# Nanobody mutations against a cystatin domain-containing protein

Target, a cystatin domain-containing protein: MAGGWNLKEISSKLPEDVEKGFKEVTQHLVGASYEPVLYAGSQVVAGFNYMIICKQILSDKDATEHLVKLVINVFNEKWSIVDIDEIV

Starting nanobody, numbered sequentially along the chain: EVQLVESGGGLVQAGESLRLSCAASGSIANADFLGWYRQPPGKQREGVAAITSNGITFYAESVKGRFAISKANAKNTVYLQMNSLRPEDTAVYYCKVYISGRTYWGQGTQVTVSS

In silico complex, binder last:
């Protein structure tokens, strides 16, 4: 069973290893770019999940912006995206 | 468990202002984000405004420049200042708090803007 979210590390800065993972999984995404706004916390799963609140900037003509919740996972040193959920 | 109660809705004329409040039964200081959503008649619920724990605000394009979200952690309350109201702003307005991996919604408050 997955543990609860640990929010004691909420910060405007991503932890160093989380920042590297974030860049790895987002820099190759097509259709949008992502800028971290808030590191919200971590969760123990098979590996770790990390919750990051981001500005999403779409590659459309208007450069449409959304605020999204991004959850990323690390397992066996491999990073992946679990969820991208639009806030506004 | 957090309970949210919205207030401040009502009937107003176009061009007028309203301030919505969302009182939380528990601390919102650790919330990842807080937001206001609305459901216009016969339409899906849509996001209006959000504020993150570090104070960054976001607004739907339709309300930018007219609405302002804020929070008072000491009062466990989230606000939405709504200026220059239009008939298309008519909706049930809900507050939402995302905290400790969980989403909490209020029951909603009706805003009706007559022309």
């Amino acid at each position: 069973m997955a543990g609860g979210w640990n929010l004691k590390e909420i910060s405007s800065k991503l932890p160093e290893d989380v920042e590297k993972g974030f860049k790895e999984v987002t820099q190759h995404l097509v259709g949008a770019s992502y800028e971290p706004v808030l590191y919200a916390g971590s969760q123990v799963v098979a590996g770790f999940n990390y919750m990051i609140i981001c500005k999403q900037i779409l590659s459309d003509k208007d450069a449409t912006e959304h605020l999204v919740k991004l959850v990323i996972n690390v397992f066996n040193e491999k990073w992946s995206i679990v969820d991208i959920d639009e806030i506004v | 468990e957090v309970q949210l109660v919205e207030s401040g809705g009502g009937l107003v004329q176009a061009g007028e202002s309203l301030r919505l409040s969302c009182a939380a039964s528990g601390s919102i200081a650790n919330a990842d984000f807080l937001g206001w959503y609305r459901q216009p008649p016969g339409k899906q619920r849509e996001g209006v405004a959000a504020i993150t724990s570090n104070g960054i605000t976001f607004y739907a394009e339709s309300v930018k420049g007219r609405f302002a979200i804020s929070k008072a952690n000491a009062k466990n309350t989230v606000y939405l200042q709504m200026n220059s109201l239009r008939p298309e702003d008519t909706a049930v307005y809900y507050c939402k708090v995302y905290i400790s991996g969980r989403t909490y919604w209020g029951q909603g408050t009706q805003v009706t803007v007559s022309s």

All structures and binding changes here are computational predictions, not experimental observations.

## Step 1

What does S53->F in CDR2 do to the starting design, which is the current lead?

Prediction: The variant is predicted to bind more weakly. S53 only grazes the target's I10 and L38, and with phenylalanine the model finds no reliable binding arrangement. The large ring may be hard to accommodate there.

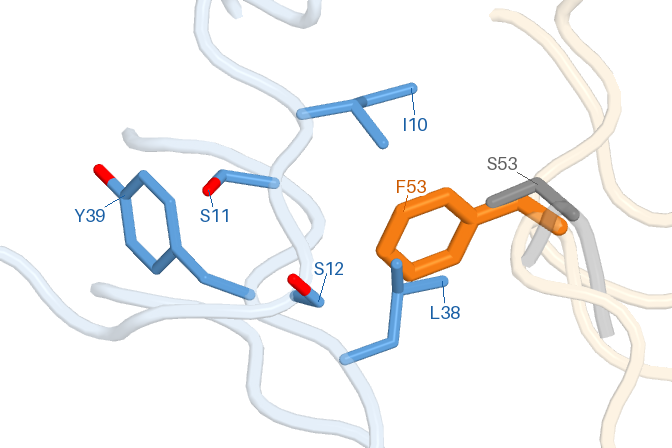
S53->F overlaid on the earlier pose near target I10 and L38, with the old side chain gray, the new one orange and target residues blue. Here and below, any dashes link polar atoms that lie close in one sampled model; the text follows the consensus of the predictions, so the two can differ.

## Step 2

How does S100->Y in CDR3 compare with the current lead?

Prediction: Predicted binding is essentially unchanged. S100 lightly brushes target W5 and L7, and tyrosine brushes only L7. The ring finds no substantial packing, so serine stays.

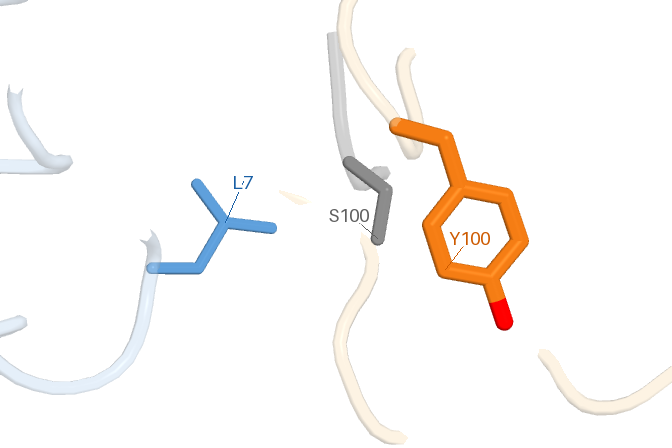
S100->Y beside target L7.

## Step 3

What follows from F33->G/Y98->F, in CDR1 and CDR3?

Prediction: Computed binding goes down. In the current lead, F33 rests against target I87, while Y98 lies against M51 and K69 and hydrogen-bonds to K69. The variant, which lacks one ring and one hydroxyl, has no dependable pose. This step alone cannot separate the two effects.

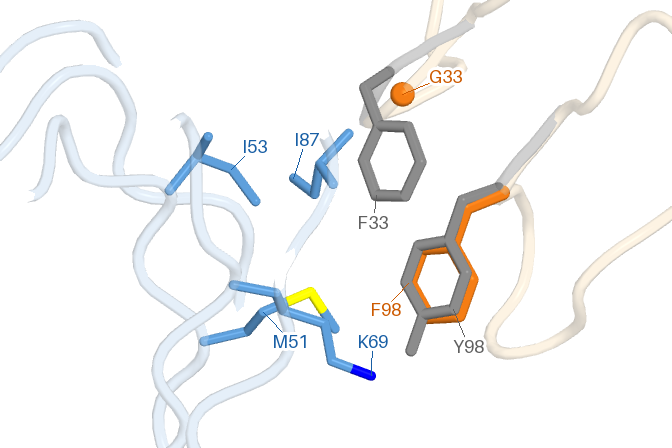
F33->G/Y98->F overlaid on the earlier pose, with target M51, I53, K69 and I87.

## Step 4

How does N54->F/F58->Y in CDR2 fare?

Prediction: The pair gives a predicted loss. N54 hydrogen-bonds to the backbone of target V37 and contacts L38, while F58 covers H66, L67 and V88. The variant cannot be placed with confidence. Losing the amide at 54 or adding a hydroxyl at 58 could each be responsible.

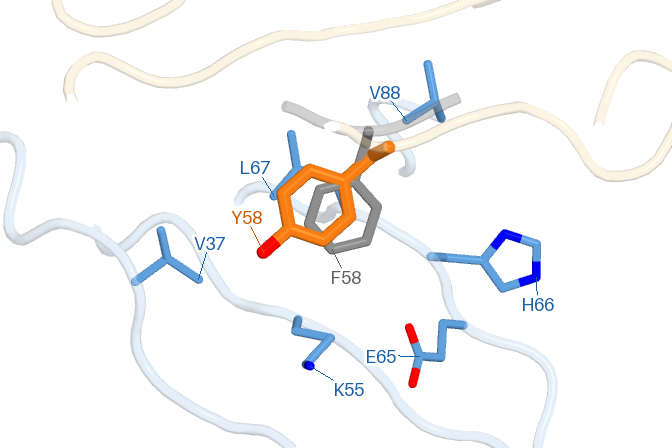
F58->Y with target V37, K55, E65, H66, L67 and V88.

## Step 5

What does Y98->F do by itself?

Prediction: The variant is predicted to bind much more tightly and becomes the current lead. Phenylalanine keeps the packing against target M51 and K69 but gives up the hydrogen bond to K69. That bond may not have repaid the cost of removing water from the hydroxyl, whereas a plain ring suits methionine and the hydrocarbon stem of lysine. The result also points to F33->G as the harmful mutation in step 3.

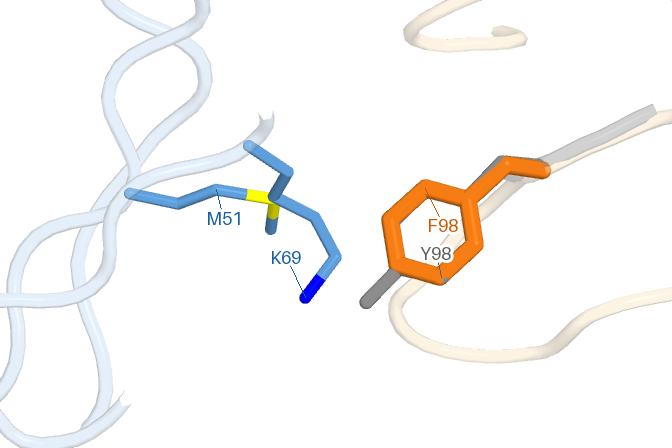
Y98->F against target M51 and K69.

## Step 6

With F98 in place, what is the effect of S53->T?

Prediction: Computed binding stays about level. Threonine's extra methyl group turns a glancing contact with target L38 into closer packing, while the light touch on I10 disappears. The exchange brings no evident benefit, and serine is kept.

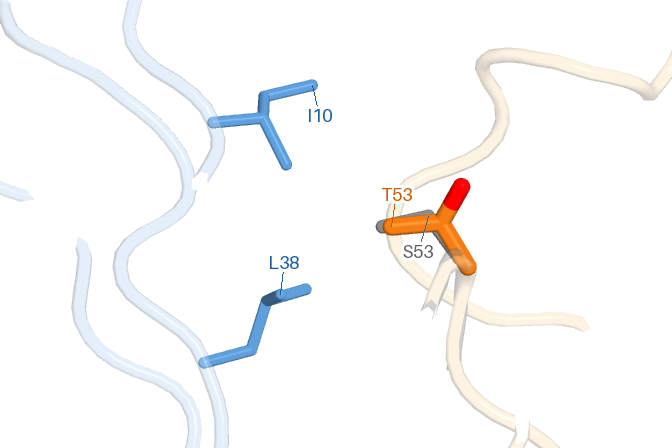
S53->T near target I10 and L38.

## Step 7

What about S53->H at the same position?

Prediction: There is no appreciable change in predicted binding, and the current lead stands. Histidine settles against both target I10 and L38, which serine hardly reaches. Since this ring fits, size alone may not explain step 1, although phenylalanine is somewhat larger and was tried before Y98->F.

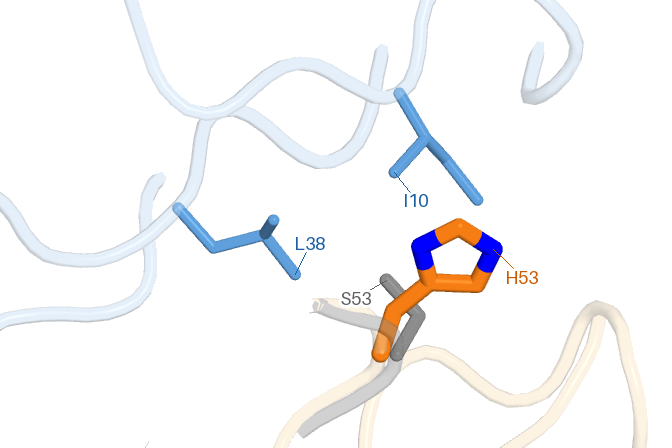
S53->H near target I10 and L38.

## Step 8

How does N30->I in CDR1 affect the current lead?

Prediction: The variant is predicted to bind about equally well. N30 makes only a faint contact with target I10, and isoleucine makes no lasting contact at all. A hydrophobic side chain presumably offers little without a surface to cover, so asparagine stays.

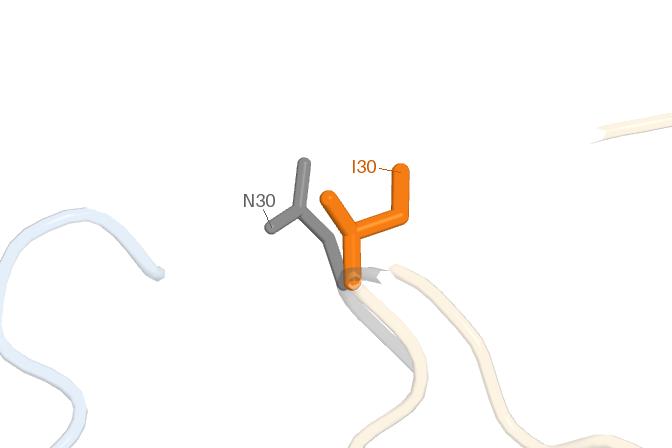
N30->I, with no target residue close enough to be drawn.

## Step 9

What happens with D32->E/F98->E, in CDR1 and CDR3?

Prediction: Predicted binding is much weaker. D32 sits against target A40, and F98 against M51 and K69, but the variant yields no trustworthy pose. Placing carboxylates on this largely nonpolar surface is probably costly, though the share of each mutation is unknown.

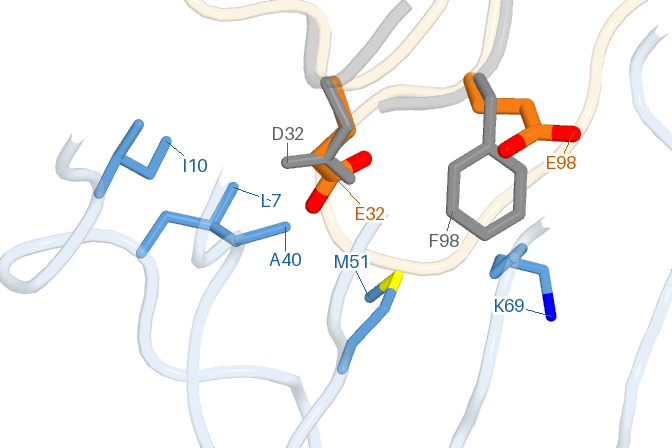
D32->E/F98->E overlaid on the earlier pose, with target L7, I10, A40, M51 and K69.

## Step 10

How does A50->G/N54->Y in CDR2 compare?

Prediction: The result is a large predicted loss. A50 lies at the fringe of target L67, I87 and V88, and N54 bonds to the V37 backbone beside L38. No convincing complex emerges for the variant. As in step 4, a ring replaces a small hydrogen-bonding amide, but glycine could also loosen the nanobody's local structure.

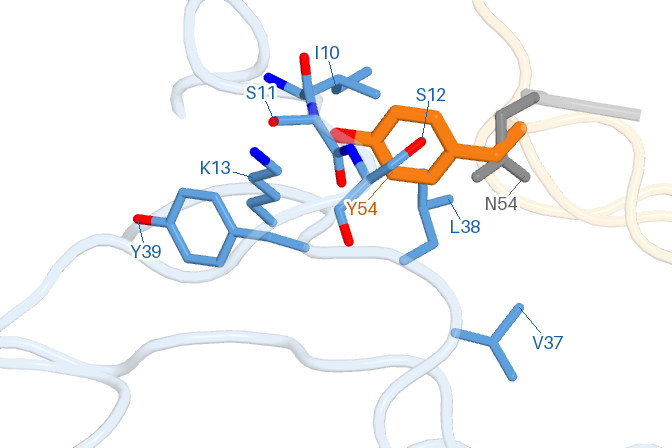
N54->Y overlaid on the earlier pose, near target S12, V37 and L38.

## Step 11

What is the outcome of F33->V/F98->E?

Prediction: Computed binding goes down sharply. Valine still contacts target I53 and I87, as F33 does in the current lead. E98 forms a salt bridge with K69, but the ring's packing on M51 and K69 is gone, and the nanobody's D32 loses its contact with A40. The charge pair apparently cannot make up for the lost packing, although the smaller residue at 33 may contribute too.

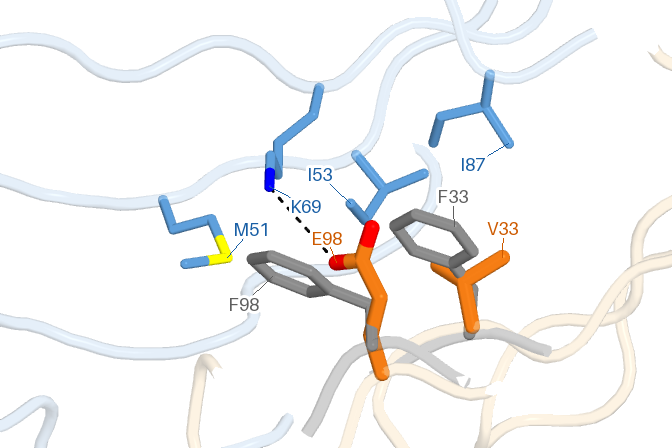
F33->V/F98->E with target M51, I53, K69 and I87.

## Step 12

What does F33->P do in CDR1?

Prediction: Predicted binding is greatly reduced. F33 lies against target I53 and I87, and with proline the binding mode becomes uncertain. Proline has less reach and restricts the backbone, either of which could disturb this hydrophobic contact.

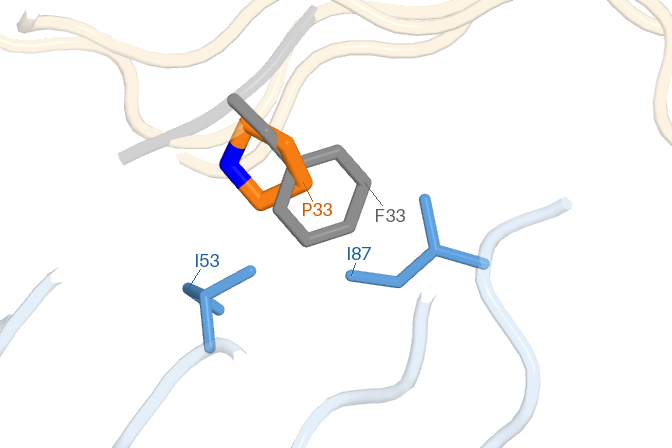
F33->P overlaid on the earlier pose, with target I53 and I87.

## Step 13

How does F98->N in CDR3 fare?

Prediction: The variant is predicted to bind far more weakly. The ring that covers target M51 and K69 gives way to a short polar amide, and the model no longer settles on a pose. This fits a need for broad nonpolar contact at 98.

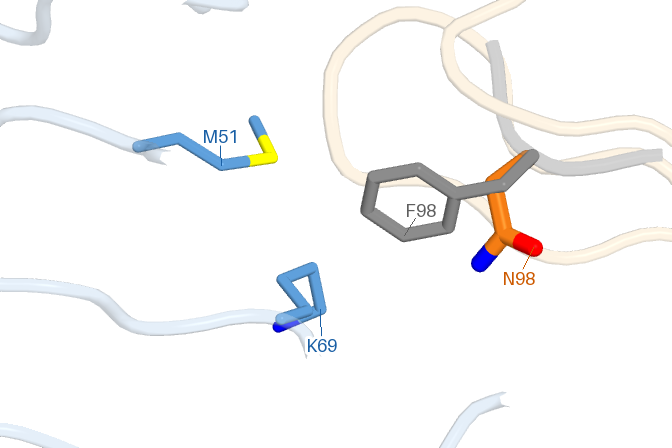
F98->N overlaid on the earlier pose, with target M51 and K69.

## Step 14

What follows from N54->R/F58->R in CDR2?

Prediction: Predicted binding is weaker, and the nanobody docks differently. In the current lead, N54 engages target V37 and L38, and F58 spans K55, E65, H66, L67 and V88. In the variant, R54 meets H28, while R58 hydrogen-bonds to N73 and S80 and leans on N73 and V82. The shift suggests that the original site accepts at least one of these long, charged side chains poorly.

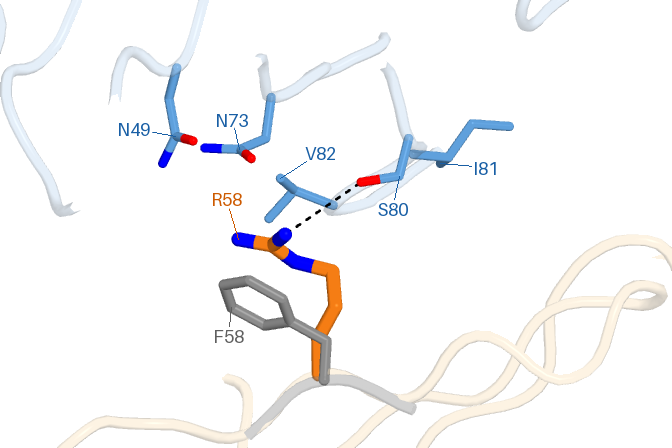
F58->R, with the old binder overlaid on the new pose, near target N73, S80 and V82.

## Step 15

What is the effect of F98->I?

Prediction: Computed binding goes down steeply. With isoleucine replacing the ring against target M51 and K69, no reliable pose is found. Hydrophobicity alone seems insufficient: a branched side chain probably lacks the reach and flat face of phenylalanine.

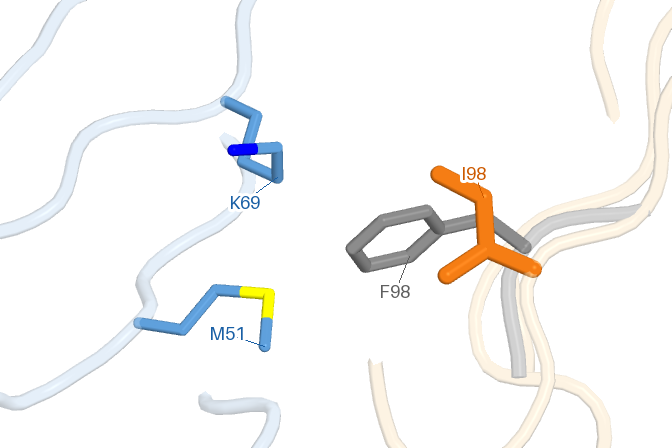
F98->I overlaid on the earlier pose, with target M51 and K69.

## Step 16

How does S100->G/T103->S in CDR3 compare with the current lead?

Prediction: Predicted binding is improved, and both mutations are carried forward. S100 skims target W5 and L7, glycine skims only L7, and neither residue at 103 holds a contact with the target. The contacts do not explain the gain. A change in loop flexibility is possible, but neither mutation can be credited individually.

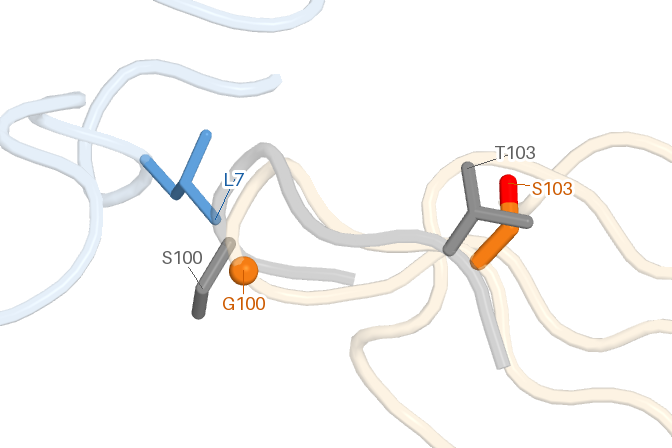
S100->G/T103->S with target L7.

## Step 17

What does D32->V do in CDR1?

Prediction: It gives a predicted gain and joins the current lead. Aspartate contacts target A40, whereas valine nestles against L7, A40 and I53. The neighboring F33 of the nanobody gives up its own contact with I53. Replacing a charge with a compact hydrophobic group likely suits this nonpolar patch, which is also consistent with step 9.

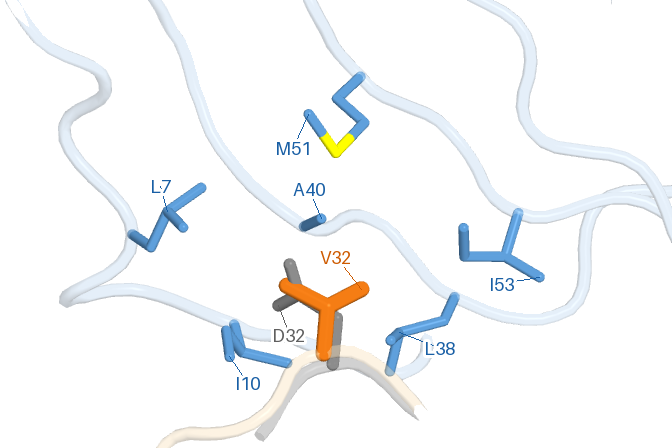
D32->V among target L7, I10, L38, A40, M51 and I53.

## The resulting design

The best design overall carries D32->V/Y98->F/S100->G/T103->S. It is predicted to bind much more tightly than the starting nanobody, with a confidently modelled interface.

Its sequence: EVQLVESGGGLVQAGESLRLSCAASGSIANAVFLGWYRQPPGKQREGVAAITSNGITFYAESVKGRFAISKANAKNTVYLQMNSLRPEDTAVYYCKVFIGGRSYWGQGTQVTVSS

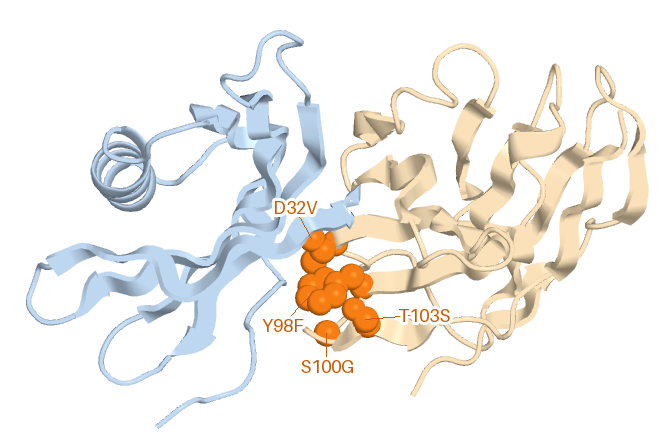
The whole final complex, with the target pale blue, the nanobody pale orange and side chains that differ from the start shown as orange spheres.

## What this target wants from a binder

The predictions favor nonpolar side chains of the right shape on the target's strands. At nanobody position 98, phenylalanine against M51 and K69 does better than tyrosine, and far better than isoleucine or asparagine. At 32, valine suits the patch formed by L7, A40 and I53. F33 on I87 and F58 across K55, E65, H66, L67 and V88 supply further aromatic packing, and I56 covers V37.

Polar groups anchor the interface through the target's backbone: framework Y37 bonds to I87, and N54 bonds to V37, also reaching S12 in the final model. Y37 and I56 were never varied, and N54 and F58 changed only in pairs, so their individual importance is less certain. G100 and S103 are favored as a combination.

The predictions argue against glycine or proline at 33 and phenylalanine at 53. Every variant with glutamate at 98, or with a bulky replacement at 54, also has reduced predicted binding. Enlarging the side chains at 53 and 100, or making 30 hydrophobic, brings no predicted benefit, and a hydrogen bond or salt bridge to K69 appears less valuable than a well-fitted nonpolar ring.